# Side-chain swaps in a minibinder against a Bacteroidota (2Fe-2S) ferredoxin domain-containing protein

Target sequence: MNIKVCVGSSCHLKGSYDVIEVFKEILKKYDVEDLVDLQASFCLGFCSQGVTVKADDLDEPTVKQIGKDELFIHNVNKDNAEELFAKEIYPLLNLK

Starting minibinder, 63 residues: SPPVTVDLESVDMMIDTLRKAKSPKAKALAARIEAKRGNMTLEEFITFVEDFEAIIAADAAAG

Computed backbone of the complex, before any changes:
């Protein structure tokens, strides 16, 4: 699975750095560093209140279950990142 | 392994977009990004994104 943190100069560049650093700690805390490739990415069209995060390279059972091959999470910041990860991303990781 | 990599799909999208632009600044930036492809730090990537957005904004204003 890839987790891509979108960066952009017009919207919250410092916020993107904060989200990247928090995701590093989240992946360690949940013991999933082996399952996730954390990337910095550039995604068009988001000058919103927060940072956009994209999950892709989903396994085939997950794609079938959610009906899409990627997941967008908007309005991410250092304060909500763990909650959003735990709700939206962590259940998609193949943990036995 | 390092915890953060650069998304090369984003890098390639920026290069392709800049190569289609008429501006000498866009062509120069495309060459700079391409030269660092595969050996780009996070800080370099963010700087390239900032430069990319500035060029796109200037082109839109020149319209």
């Amino acid at each position: 699975m890839n987790i891509k943190v979108c960066v952009g100069s017009s919207c919250h560049l410092k916020g993107s750095y904060d989200v990247i650093e928090v995701f590093k700690e989240i992946l360690k805390k949940y013991d999933v560093e082996d399952l996730v490739d954390l990337q910095a990415s550039f995604c068009l069209g988001f000058c919103s209140q927060g940072v956009t995060v994209k999950a892709d390279d989903l396994d085939e059972p997950t794609v079938k279950q959610i009906g899409k091959d990627e997941l967008f999470i908007h309005n991410v910041n250092k304060d909500n990142a763990e909650e959003l990860f735990a709700k939206e991303i962590y259940p998609l990781l193949n943990l036995k | 392994s390092p915890p953060v990599t650069v998304d090369l799909e984003s890098v390639d999208m920026m290069i392709d977009t800049l190569r289609k632009a008429k501006s000498p600044k866009a062509k120069a930036l495309a060459a700079r990004i391409e030269a660092k492809r595969g050996n780009m730090t996070l800080e370099e990537f963010i700087t390239f994104v900032e430069d990319f957005e500035a060029i796109i904004a200037a082109d839109a204003a020149a319209g």

The site on this ferredoxin domain-containing protein combines a strand, a neighbouring helix and loops. The binder's N-terminal loop runs along the strand, forming backbone hydrogen bonds with target L38 and A40, while binder D7 and E9 form salt bridges with target K4. Binder helices 1 and 3 flank target F42, and helix 3 also covers target V7, L13 and Y17.

All structures and outcomes here are predictions, with no measurements behind them. Each mutant is compared with its parent, the best design up to that point.

## 1. V49Y

Predicted affinity is lower with V49Y, and the parent stays. In helix 3, valine touches target V7 and F42, whereas tyrosine touches target G8 and F42. Binder E53 also loses its hydrogen bond to the backbone of target S9, suggesting that the ring crowds this loop.

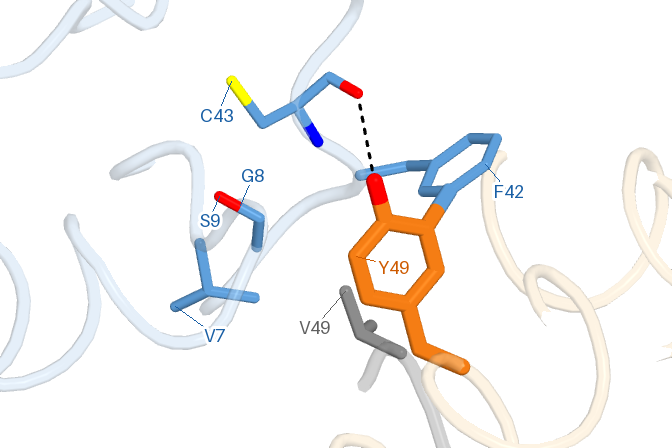
V49Y near target V7, G8, S9 and F42, with the old side chain gray, the new one orange and target residues blue. The close-ups each come from a single predicted structure, whose polar contacts are dashed; the description keeps to bonds found in a majority of the models.

## 2. M13L

M13L leaves predicted affinity about the same and is not kept. The helix 1 methionine reaches target F42 and L44, while the shorter leucine makes no lasting contact. Those methionine contacts appear dispensable.

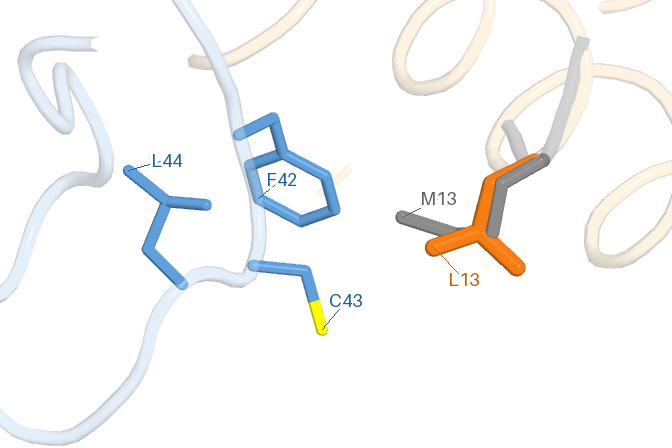
M13L beside target F42, C43 and L44.

## 3. S10D/V49A

The S10D/V49A mutant is expected to be a weaker binder and is dropped. Aspartate in helix 1 retains serine's hydrogen bonds to target S41 and the F42 backbone, but no longer packs against S41. Alanine keeps target F42 and loses target V7. Looser packing may be responsible, though the swaps cannot be separated.

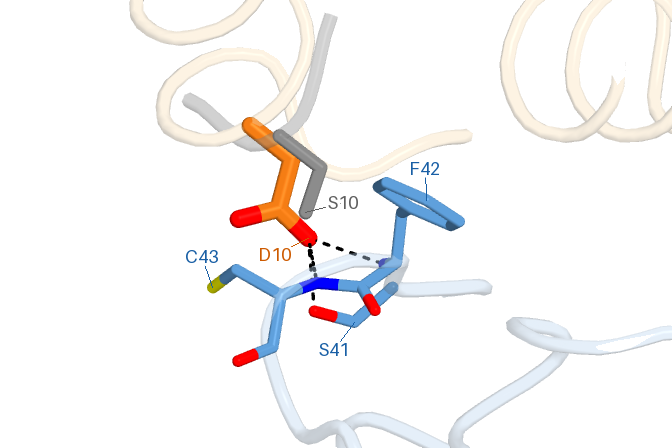
S10D beside target S41, F42 and C43.

## 4. E43I/F45T

E43I/F45T, in helix 3, is inferior by the score. Binder E43 only grazes target Y17, and isoleucine finds no stable partner. Binder F45 spans target V7, A40, S41 and F42, of which threonine retains only F42. Loss of the broad aromatic surface is the likelier cause, although neither swap is tested alone.

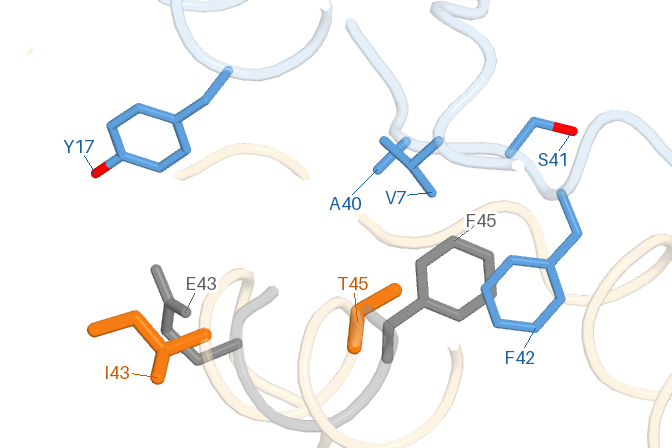
E43I/F45T with target V7, Y17, A40, S41 and F42.

## 5. P3L/E53L

P3L/E53L is roughly level by the score, so the parent remains. Binder loop position 3 trades contact with target K24 for a glancing one with target L38. In helix 3, L53 still touches target F42 but gives up glutamate's hydrogen bonds to target S9. These bonds may add little, since water competes for exposed polar groups.

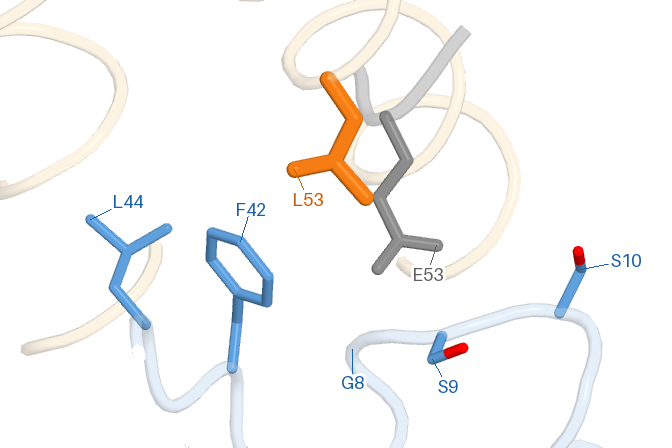
E53L near target G8, S9, S10 and F42.

## 6. D7Q

Predicted affinity is far lower for D7Q. At this loop position, glutamine preserves the hydrogen bonds to target S41 and the A40 backbone, but it is neutral and cannot form aspartate's salt bridge with target K4. Binder E9 loses its bridge to that lysine too, pointing to charge pairing as the missing element.

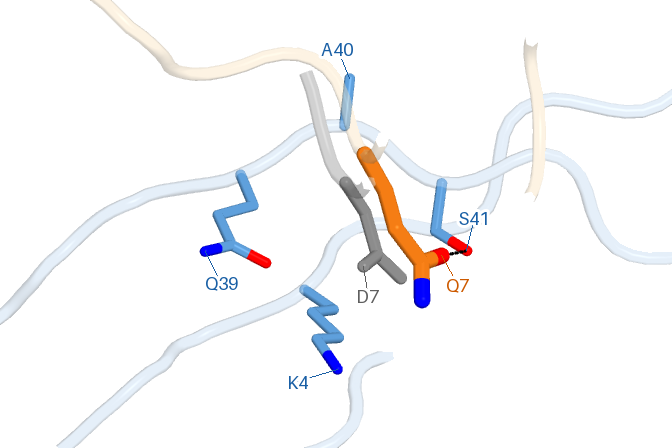
D7Q with target K4, Q39, A40 and S41.

## 7. I46V/E50H

I46V/E50H is expected to be a stronger binder and becomes the parent. In helix 3, the smaller valine maintains isoleucine's contacts with target V7, L13 and Y17, while histidine loses glutamate's contact with target L13. The contacts do not explain the gain, and neither swap can be credited alone.

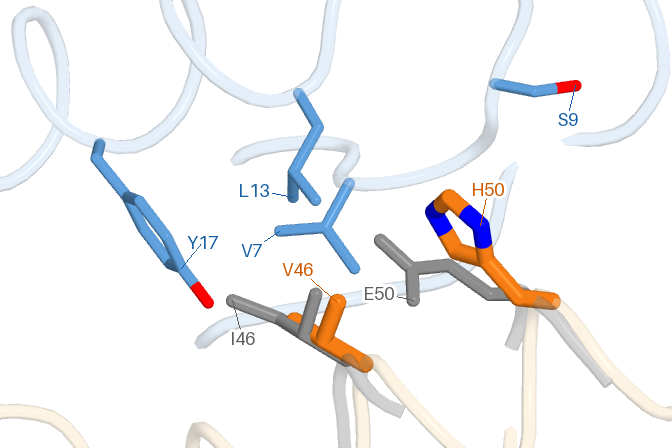
I46V/E50H with target V7, S9, L13 and Y17.

## 8. P3G

P3G is superior by the score and is carried forward. Binder P3 has no persistent contact in this parent, and glycine only brushes target K24 and L38. Its neighbours gain more: the backbone of binder P2 now hydrogen-bonds to target K24, and binder V4 packs against that lysine again. Glycine's flexibility plausibly lets the loop settle onto the target.

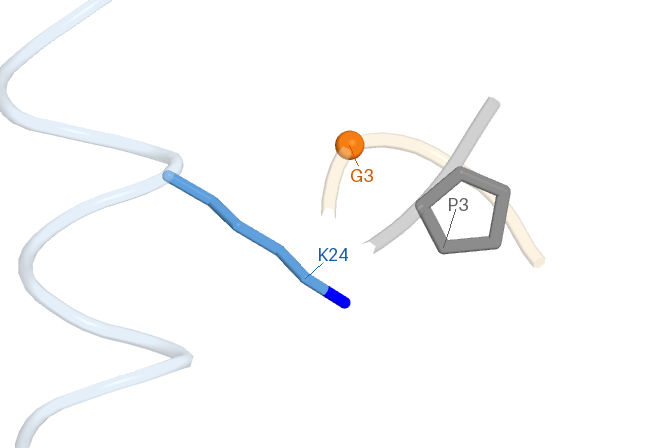
P3G beside target K24.

## 9. M14Q/E53K

With M14Q/E53K, predicted affinity is essentially unchanged, and neither swap is kept. Glutamine in helix 1 only skims target F42, where methionine packs. Lysine retains target F42 but loses target G8 and S9, and binder S10 loses several contacts. Tolerance of the charge reversal suggests that binder position 53 need not be acidic.

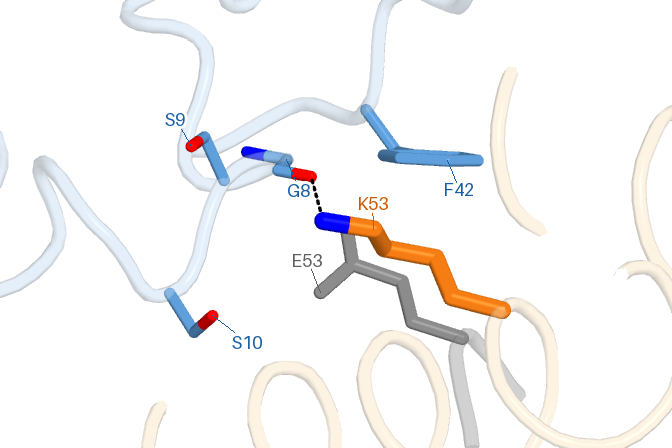
E53K near target G8, S9, S10 and F42.

## 10. S10L/M14Y

S10L/M14Y is expected to be a weaker binder than the parent. Both new helix 1 side chains still touch target F42, but leucine lacks serine's hydrogen bonds to target S41 and the F42 backbone. Binder M13 also loses target F42. Lost polar bonds, added bulk or both could account for the decline.

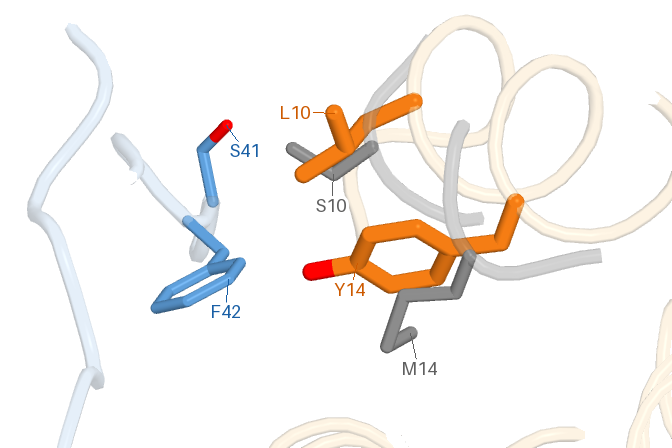
S10L/M14Y beside target S41 and F42.

## 11. D7R

By the score, D7R is far inferior. Arginine keeps the backbone pairing with target A40 and hydrogen-bonds to target Q39, but places a positive charge beside target K4. Both salt bridges to that lysine disappear, as does the bond from binder T5 to target D37. New contacts along helix 3 apparently cannot compensate.

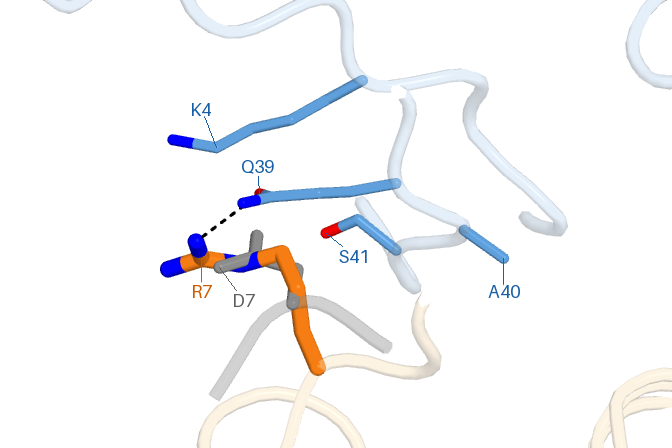
D7R with target K4, Q39, A40 and S41.

## 12. V46A

V46A makes little difference to predicted affinity, and valine stays. Alanine retains target Y17 but no longer reaches target V7 or L13, while binder L42 picks up target I20. That new contact may offset the loss, or this position may simply need little bulk.

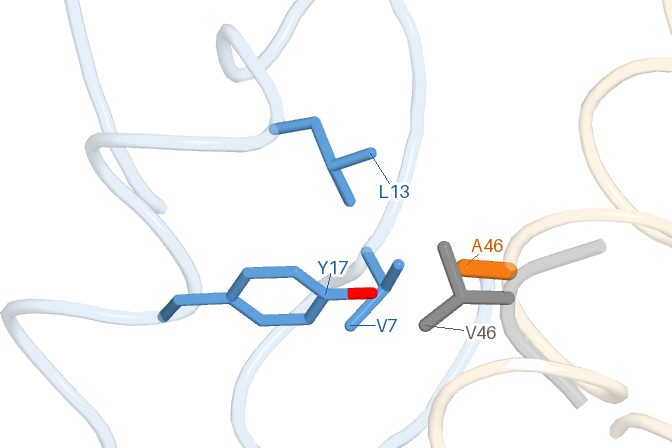
V46A with target V7, L13 and Y17.

## 13. S1G/F52L

Predicted affinity is higher for S1G/F52L, which becomes the parent. The binder's first residue makes no sustained contact in either form, and leucine in helix 3 rests on target F42 as phenylalanine does. Binder E53 regains a hydrogen bond to target S9, but the earlier tolerance at position 53 makes this a doubtful explanation. Which swap helps is unresolved.

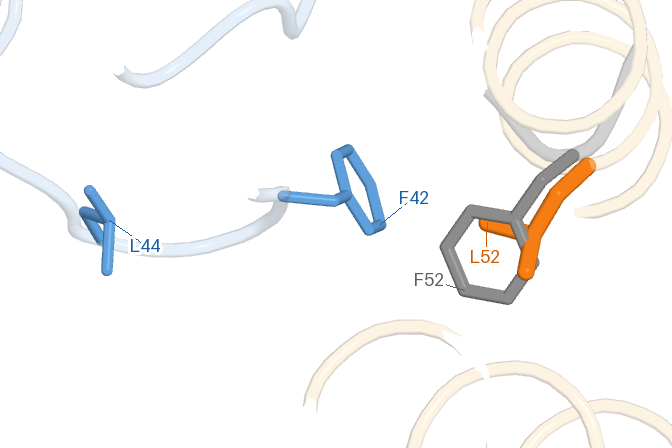
F52L beside target F42 and L44.

## 14. L42Y/V46F

L42Y/V46F is expected to be a much weaker binder and is discarded. Binder Y42 keeps leucine's contact with target Y17, adding target I20 and a hydrogen bond to target E21. Binder F46 exchanges target L13 for I20. Elsewhere, binder P2 loses its bond to target K24, and binder E53 loses target F42 and a bond to target S9. The two large rings may wedge helix 3 out of position despite their new contacts.

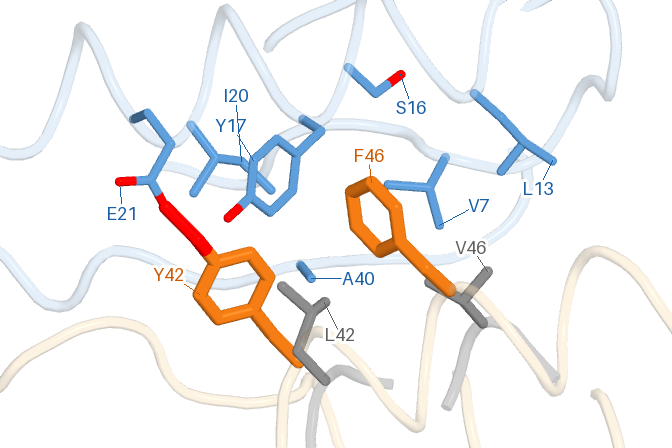
L42Y/V46F with target V7, L13, Y17, I20 and E21.

## 15. P2D

The P2D mutant is inferior by the score, so proline stays. Either residue makes the backbone hydrogen bond to target K24, and aspartate adds no salt bridge. The contacts leave the decline unexplained, though proline's rigidity might help hold the loop in place.

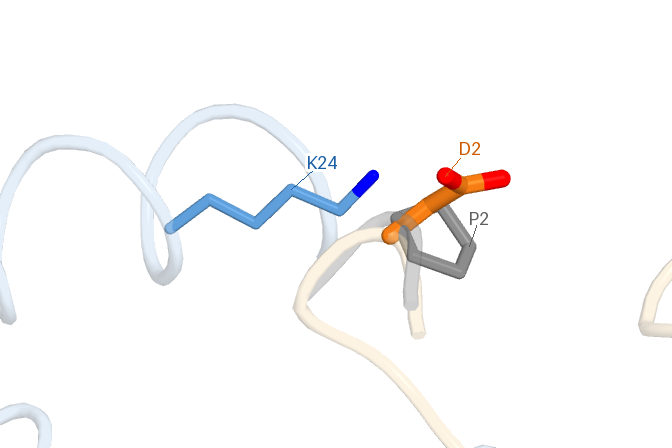
P2D beside target K24.

## 16. D7N

For D7N, predicted affinity is far lower, and the parent stands. Asparagine keeps the backbone pairing with target A40 and hydrogen-bonds to target Q39 instead of S41, but both salt bridges to target K4 vanish. Because asparagine is nearly the size of aspartate, lost negative charge is the simplest explanation, and it also fits the glutamine and arginine mutants.

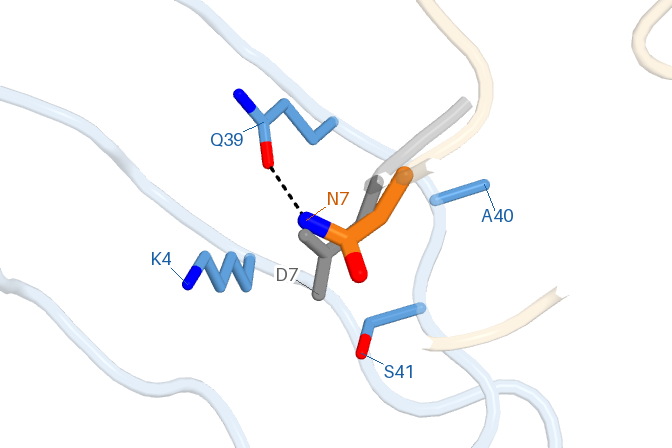
D7N with target K4, Q39, A40 and S41.

## The resulting design and the target's preferences

The best design is mutant 13, which carries S1G/P3G/I46V/E50H/F52L. Its predicted affinity is far higher than that of the starting design, and its interface is modelled with confidence.

Final sequence: GPGVTVDLESVDMMIDTLRKAKSPKAKALAARIEAKRGNMTLEEFVTFVHDLEAIIAADAAAG

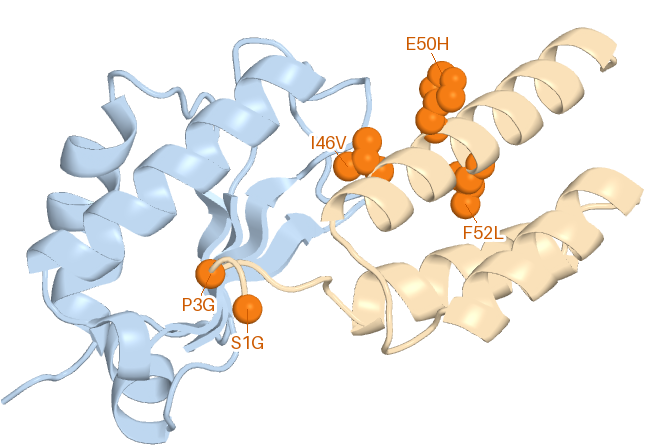
The final complex, with the target pale blue, the binder pale orange and side chains that differ from the start as orange spheres.

The predictions most clearly favor aspartate at binder position 7, paired along with binder E9 against target K4. The adjoining loop follows the target strand through hydrophobic binder V4 and the backbone bonds of binder T5, and it fares best with proline at position 2 and glycine at 3.

Around target F42 and V7, the favored binder has a small hydrogen-bonding serine at 10, an aromatic ring at 45 and compact aliphatic side chains at 46, 49 and 52, although much of this evidence comes from paired swaps. Binder positions 13 and 53 appear more permissive.

The predictions argue against neutralizing or reversing the charge at binder position 7, placing tyrosine at 49, or putting large aromatics at binder positions 42 and 46 together. Extra contacts do not by themselves raise predicted affinity on this surface.